The binder covered a largely hydrophobic surface of a putative restriction endonuclease domain-containing protein from Cyanophyceae: an exposed strand, a helix on one side of it, and a loop and further strand on the other. All structures and effects on binding described here came from computational prediction, and none was measured in a laboratory.

Target sequence: MTTVLNLKPLQDKMQEYLASGLRLGWLINYQDRQVEIYREGTGVDVVAMPVVLSGEEILPGFRLEIL

Starting sequence of the 91-residue minibinder: MKKSLVIIIFRNPKKASKEEDEKAAESFVKAIKLLNKLIKEDPEISPVEMRIELYDKEVAEKLRKKVEKIAKKYGIKYSVEGNTIEVEIEN

A model of the two together, with the target as the first chain:
């Protein structure tokens, strides 16, 4: 029994979003204190909290602080 | 439909603390307000989808009420299923 596997379905969902044209996605994981950043065309980066998430050129001026 | 940004806040209900849920809820509300402002200024940003699942029932209920108030004020689509709240923001 593995009650902590809900992350995999969400990761799969993020990949489905990418296939459907998503430009930028964040999977914010407070359990592991990290954020998976999904970008069109470049794959997935993983960064540790605390972090400031930037909307980059997709959302100019958007910054979200995750503590 | 093509999305500009999707934000999913992952919580494991069996490992989450109330304190972590409070931090996640605070970030969710901040993001809604900021994204709503930005999307109204730039139609190329829309649409955006957000999702959060919380462990603590008290925190989840408080967030639900706050999201409902914000969504009604700004005309934002949202849905609630159990401890999960989804929001879609478009101009």
């Amino acid at each position: 029994m593995t009650t902590v596997l809900n992350l995999k379905p969400l990761q799969d969902k993020m990949q489905e979003y990418l296939a459907s044209g998503l430009r930028l996605g964040w999977l914010i994981n407070y359990q592991d204190r990290q954020v998976e950043i999904y970008r069109e065309g470049t794959g997935v980066d993983v960064v540790a909290m605390p972090v400031v998430l930037s909307g980059e050129e997709i959302l100019p001026g958007f910054r979200l602080e995750i503590l | 439909m093509k999305k500009s940004l999707v934000i999913i806040i992952f919580r494991n209900p069996k490992k989450a603390s109330k304190e972590e849920d409070e931090k996640a809820a605070e970030s969710f509300v901040k993001a809604i307000k900021l994204l709503n402002k930005l999307i109204k200024e730039d139609p190329e940003i829309s649409p955006v989808e957000m999702r959060i699942e919380l462990y603590d029932k008290e925190v989840a209920e408080k967030l639900r009420k706050k999201v409902e108030k914000i969504a009604k004020k700004y005309g934002i689509k949202y849905s609630v299923e159990g401890n999960t709240i989804e929001v879609e923001i478009e101009n």

The binder's first strand paired with the target's strand through backbone hydrogen bonds to Leu24, Trp26 and Ile28. The binder's first helix lay over target Tyr30, Phe62 and Leu64. Each design was built from the current lead, initially this starting binder, and compared with it.

The first design, K3A/L34K, was computed to be unfavorable. In a binder loop, Ala3 lost the backbone hydrogen bond that Lys3 had made to target Arg23. In the helix, Lys34 still lay against target Phe62 and added a hydrogen bond to the backbone of Arg63, but the pair was set aside.

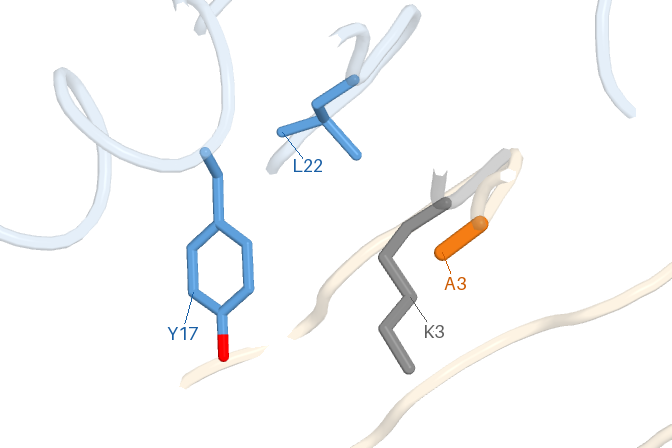
K3A near target Tyr17 and Leu22, with the old side chain in gray, the new one in orange and target residues in blue. Only one of the repeated predictions is pictured each time, with dashes for its possible hydrogen bonds; some don't hold up in repeat predictions, and the text doesn't count them.

I8D/S27D was computed to be favorable and became the current lead. On the binder's strand, Asp8 kept the backbone pairing but gave up isoleucine's contacts with target Leu10 and Met14, so the contacts offered no obvious gain there. On the helix, Asp27 retained serine's hydrogen bond to target Tyr30 and also packed against that residue, as binder Lys23 now did. A carboxylate is a good acceptor for a tyrosine hydroxyl, which may have contributed.

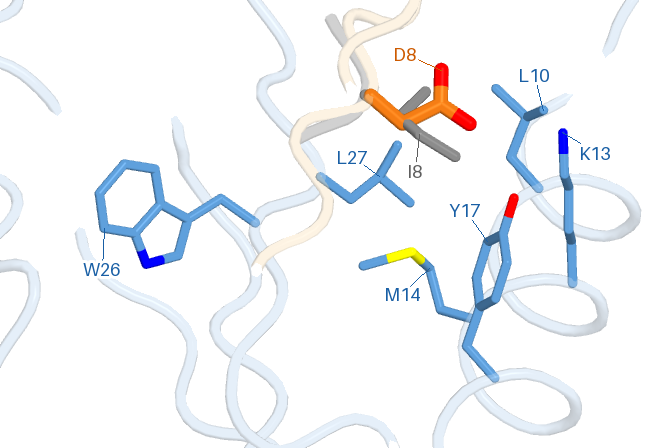
I8D among target Leu10, Met14, Trp26 and Leu27.

For E53I/Y55F, the computed effect was unfavorable. These binder positions, in the second strand and a loop, had no stable contact with the target, and the more hydrophobic replacements only grazed target Val4 and Leu5. Binder Lys15 also lost a hydrogen bond to target Gln31.

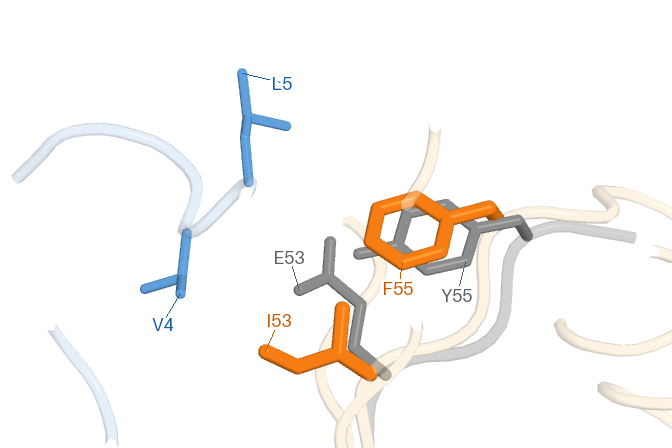
E53I and Y55F beside target Val4 and Leu5.

D8A/D27K was computed to be strongly unfavorable. Binder Ala8 preserved the strand pairing and touched target Leu10 instead of Leu27. Binder Lys27 left target Tyr30 for Leu64, Ile66 and the backbone of Glu65, and binder Lys23 lost Tyr30 too. The new contacts may have been a poor exchange for that tyrosine.

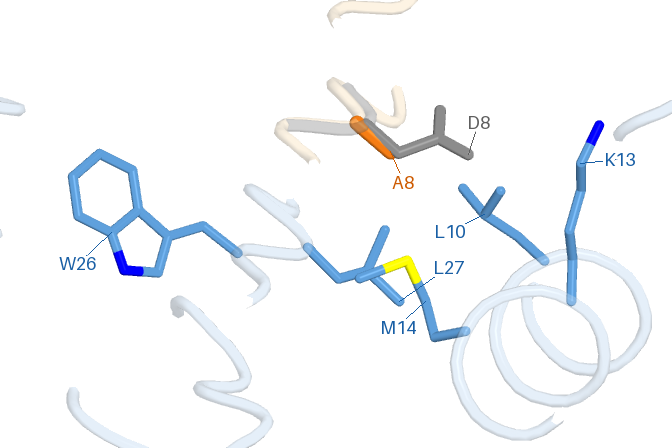
D8A near target Leu10, Trp26 and Leu27.

At the binder's N-terminus, M1Y/K2N was computed to be neutral. Tyr1 gained contact with Tyr17 and Ser20 of the target helix, while Asn2 lost lysine's contact with target Gly21. Hydrogen bonds to target Tyr17 and Gln31 disappeared elsewhere, so gains and losses may have canceled. The lead stood.

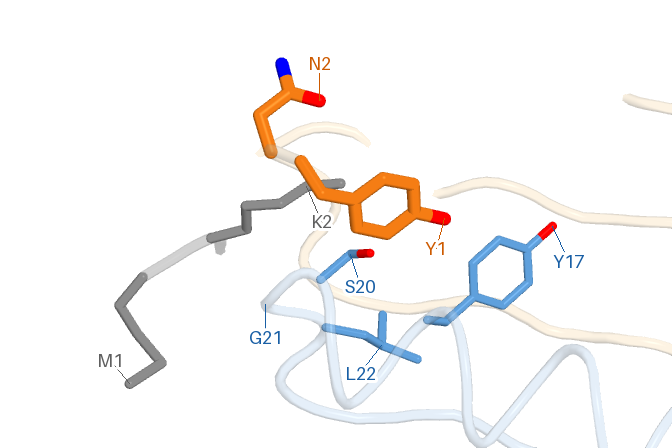
M1Y and K2N near target Tyr17, Ser20 and Gly21, with the old binder overlaid on the new pose.

A16N/K23M likewise made little computed difference and was not kept. Binder loop position 16 only skimmed target Gln31 with either residue. In the helix, Met23 lost target Leu67 but rested on Tyr30 as lysine had, suggesting that this contact needed no charge.

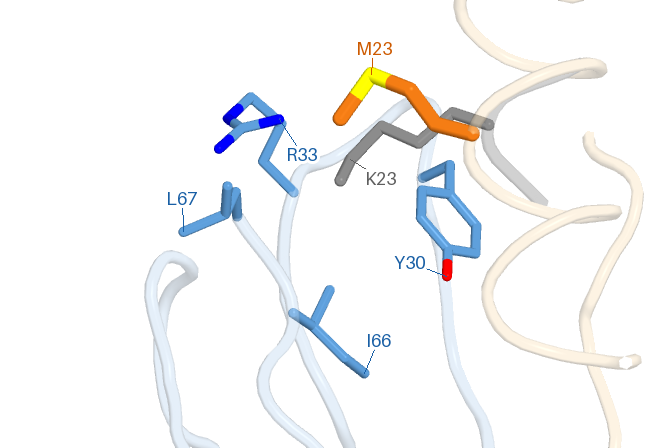
K23M near target Tyr30 and Leu67.

The computation found V6F/E20D favorable, and both changes entered the lead. On the binder's strand, Phe6 met the same target residues as valine, namely Met14, Tyr17 and Leu22, and its larger ring may have filled that hydrophobic patch better. In the helix, Asp20 settled against target Tyr30, which glutamate had only brushed. Binder Lys15 also formed a salt bridge with target Asp32.

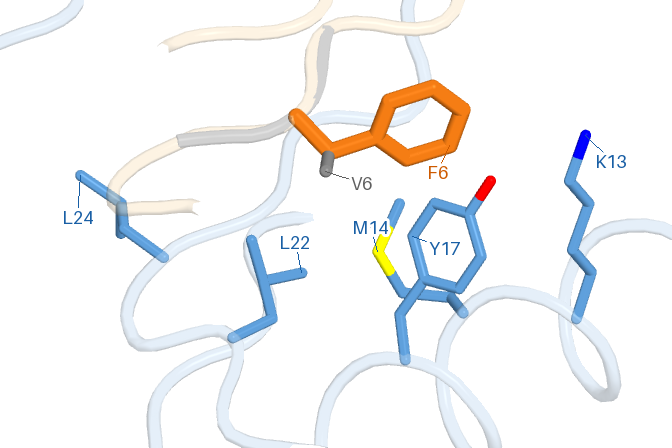
V6F facing target Met14, Tyr17 and Leu22.

F6W/D8I was computed to be unfavorable. Binder Trp6 kept target Tyr17 and Leu22 but lost Met14, perhaps because the indole fitted less well. Binder Ile8 recovered its original contacts with target Leu10 and Met14, while the salt bridge to Asp32 vanished. More hydrophobic bulk along the strand was no guarantee of improvement.

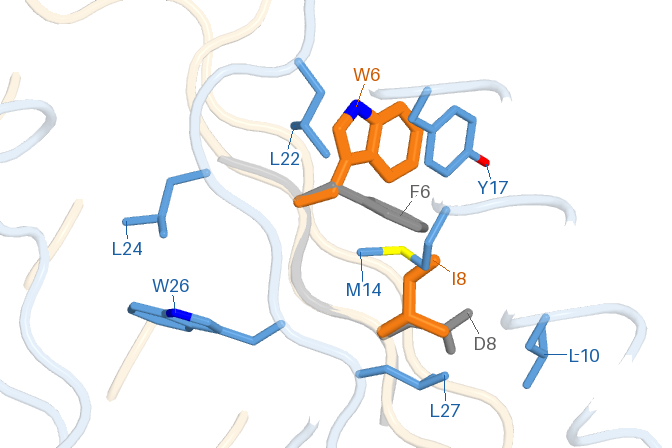
F6W and D8I against target Leu10, Met14, Tyr17, Leu22 and Leu27.

A large unfavorable effect was computed for F6V/D27K. Binder Val6 reached the same partners as phenylalanine with a smaller side chain. Binder Lys27 again abandoned target Tyr30 for Leu64, Glu65 and Ile66, and the salt bridge to Asp32 was lost. Lys27 had now appeared in sharp declines with different companions, which implicated it without isolating it.

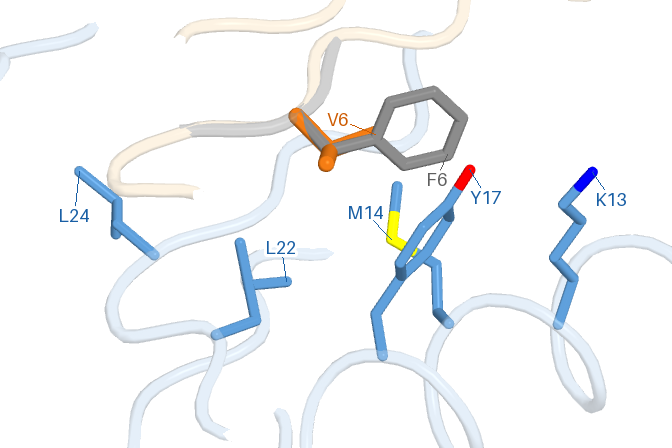
F6V beside target Met14, Tyr17 and Leu22.

F10I/D27M came out as unfavorable in the computation. In the loop after the binder's first strand, Ile10 lost target Leu7 but gained Leu5 and a backbone hydrogen bond to Tyr30. Binder Met27, like lysine, lay against target Leu64 and Ile66 and made no hydrogen bond to Tyr30, again suggesting that a short acceptor suited this position. Polar links to target Gln31 and Asp32 were also lost.

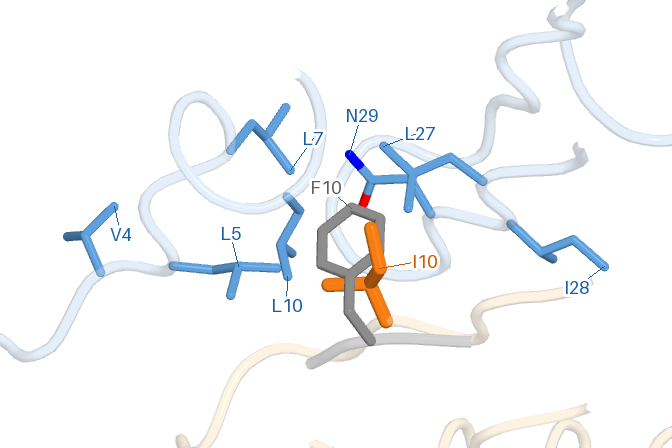
F10I among target Leu5, Leu7, Leu10, Leu27 and Asn29.

L35E/I45L was computed to be unfavorable. In the binder's helix, Glu35 stayed against target Phe62, placing a charge beside a nonpolar ring, which is usually costly. In a binder loop, Leu45 only grazed target Leu59, where isoleucine had sat firmly. Binder Val48 lost Leu59 too, so this hydrophobic cluster appeared to have loosened.

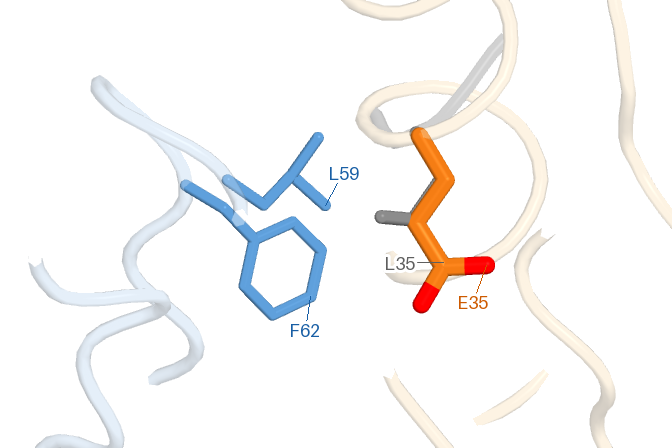
L35E next to target Leu59 and Phe62.

With F10Y/A24V, the computed result was unfavorable. Binder Tyr10 kept target Leu7 and Leu10, lost Leu27, and gained Asn6 and a backbone hydrogen bond to Tyr30. In the helix, Val24 touched target Tyr30 as alanine had. A salt bridge to target Lys13 appeared as the one to Asp32 disappeared. The contacts did not clearly explain the decline.

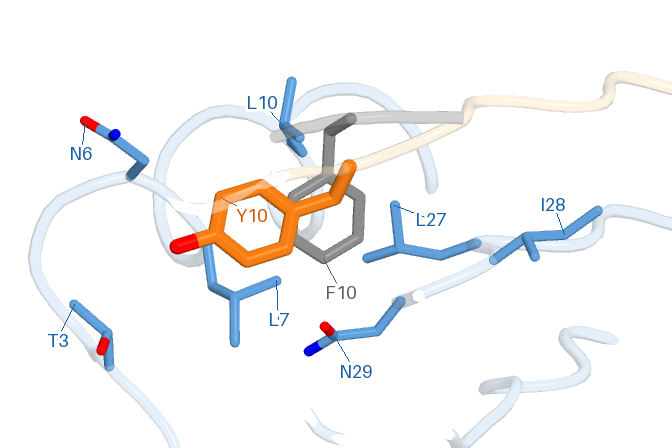
F10Y near target Asn6, Leu7, Leu10 and Leu27.

L5F/R51L was computed to be unfavorable. On the binder's first strand, Phe5 shared leucine's partners, target Leu24, Trp26, Leu59 and Phe62. On the second strand, Leu51 just reached target Lys13, whereas arginine had no stable contact. The ring may have crowded its site, but the contacts left the cause open.

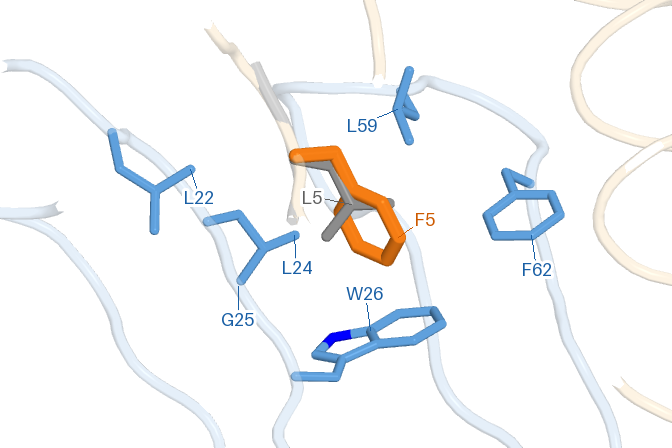
L5F among target Leu24, Trp26, Leu59 and Phe62.

K3A/F10M was computed to be favorable, and this design became the current lead. Binder Met10 kept target Leu7, Leu10, Leu27 and Asn29 and added Leu5, perhaps because a flexible chain adapted well to these leucines. Binder Ala3 had little contact, like lysine before it. Nearby, however, binder Met1 settled on target Tyr17 and Leu22, and binder Ser4 gained a backbone hydrogen bond to Arg23. K3A had earlier been part of an unfavorable pair, so neither change could take sole credit.

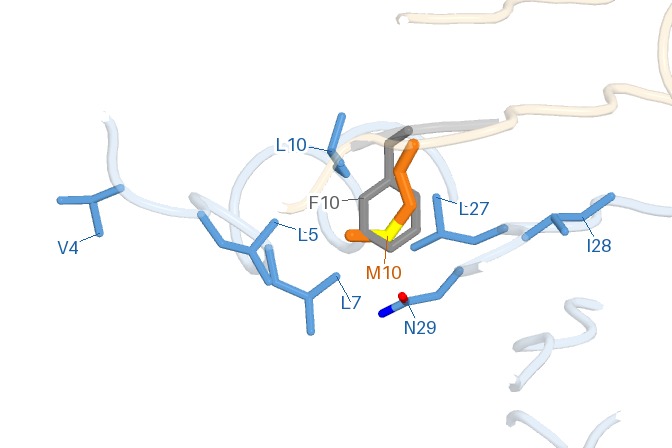
F10M among target Leu5, Leu7, Leu10, Leu27 and Asn29.

An unfavorable effect was computed for F6V/L34K. Binder Val6 kept its partners, and Lys34 again touched target Phe62 and bonded to the backbone of Arg63. Binder Met1, however, lost target Tyr17, Leu22 and a backbone hydrogen bond to Ser20, hinting that Phe6 had helped seat the N-terminus.

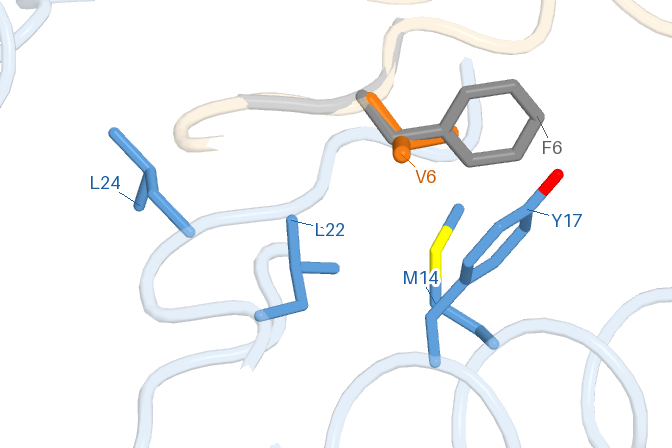
F6V near target Met14, Tyr17 and Leu22.

F6V/A24V was computed to be strongly unfavorable. Binder Val6 again kept its partners while Met1 lost the same contacts, and binder Val24 remained against target Tyr30. The decline exceeded that of F6V/L34K on the same lead, suggesting that valine's branched side chain fitted poorly where alanine had sat against the tyrosine.

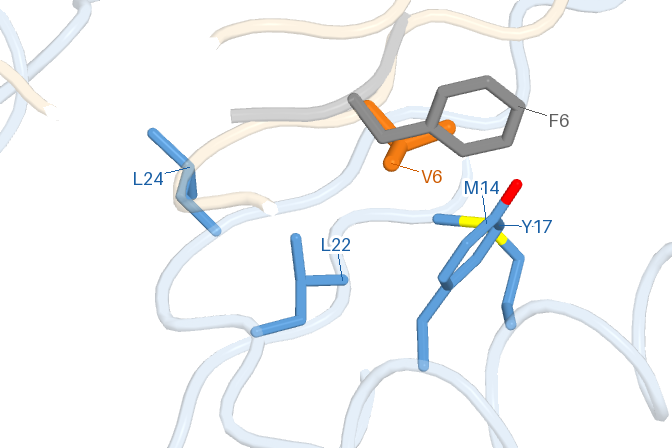
F6V facing target Met14, Tyr17 and Leu22.

L34K/D56S was computed to be about neutral, leaving the lead unchanged. Binder Lys34 made its usual contacts with target Phe62 and Arg63, and binder loop position 56 had no stable contact with either residue. Lysine's long aliphatic stem could apparently stand in for leucine here, so the earlier declines involving L34K may have owed more to its companions.

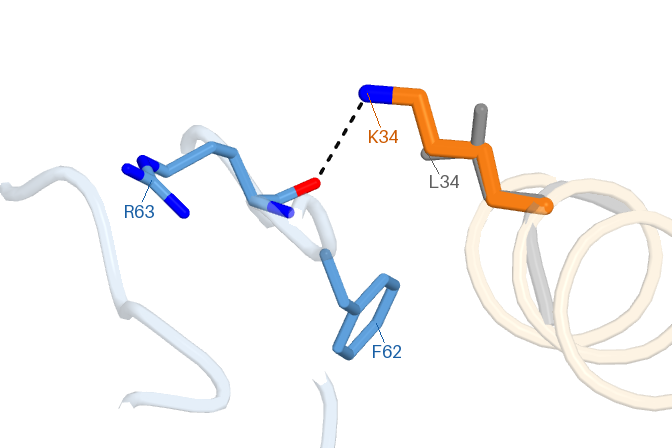
L34K beside target Phe62 and Arg63.

The best design overall carried K3A/V6F/I8D/F10M/E20D/S27D. It was computed to be far more favorable than the starting binder, with a confidently predicted interface.

Final sequence: MKASLFIDIMRNPKKASKEDDEKAAEDFVKAIKLLNKLIKEDPEISPVEMRIELYDKEVAEKLRKKVEKIAKKYGIKYSVEGNTIEVEIEN

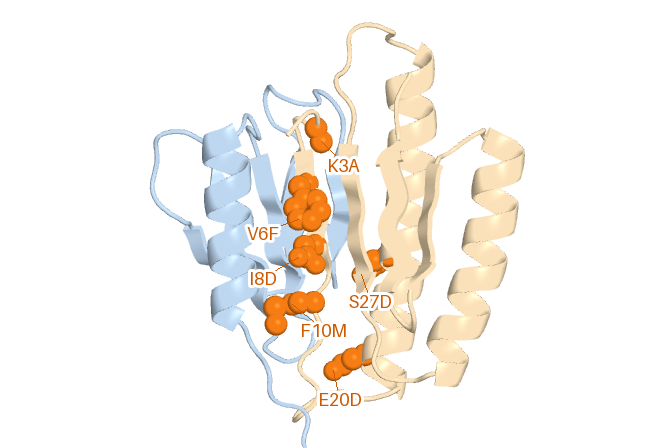
The final complex, with the target in pale blue, the binder in pale orange and the side chains that differ from the start as orange spheres.

For this target, the predictions favor a binder strand whose backbone pairs with target Arg23, Leu24, Trp26 and Ile28. Along that stretch, they favor leucine at binder position 5 against target Trp26 and Leu59, phenylalanine at 6 against Met14, Tyr17 and Leu22, and methionine at 10 among the target's leucines. Position 8 contributes backbone bonds and accommodates aspartate. Around target Tyr30, they favor a hydrogen-bonding aspartate at binder position 27 and a small residue at 24. Binder Leu35, Leu38, Ile45 and Val48 supply hydrophobic cover for target Leu59 and Phe62, while position 34 appears to tolerate lysine.

The predictions argue most strongly against lysine at binder position 27, and also against methionine there, valine or tryptophan at 6, valine at 24 and a negative charge at 35. Hydrophobic replacements that only graze the target offered no predicted benefit. Because every change was tested with a companion, these preferences remain inferences, firmest where they recurred across designs.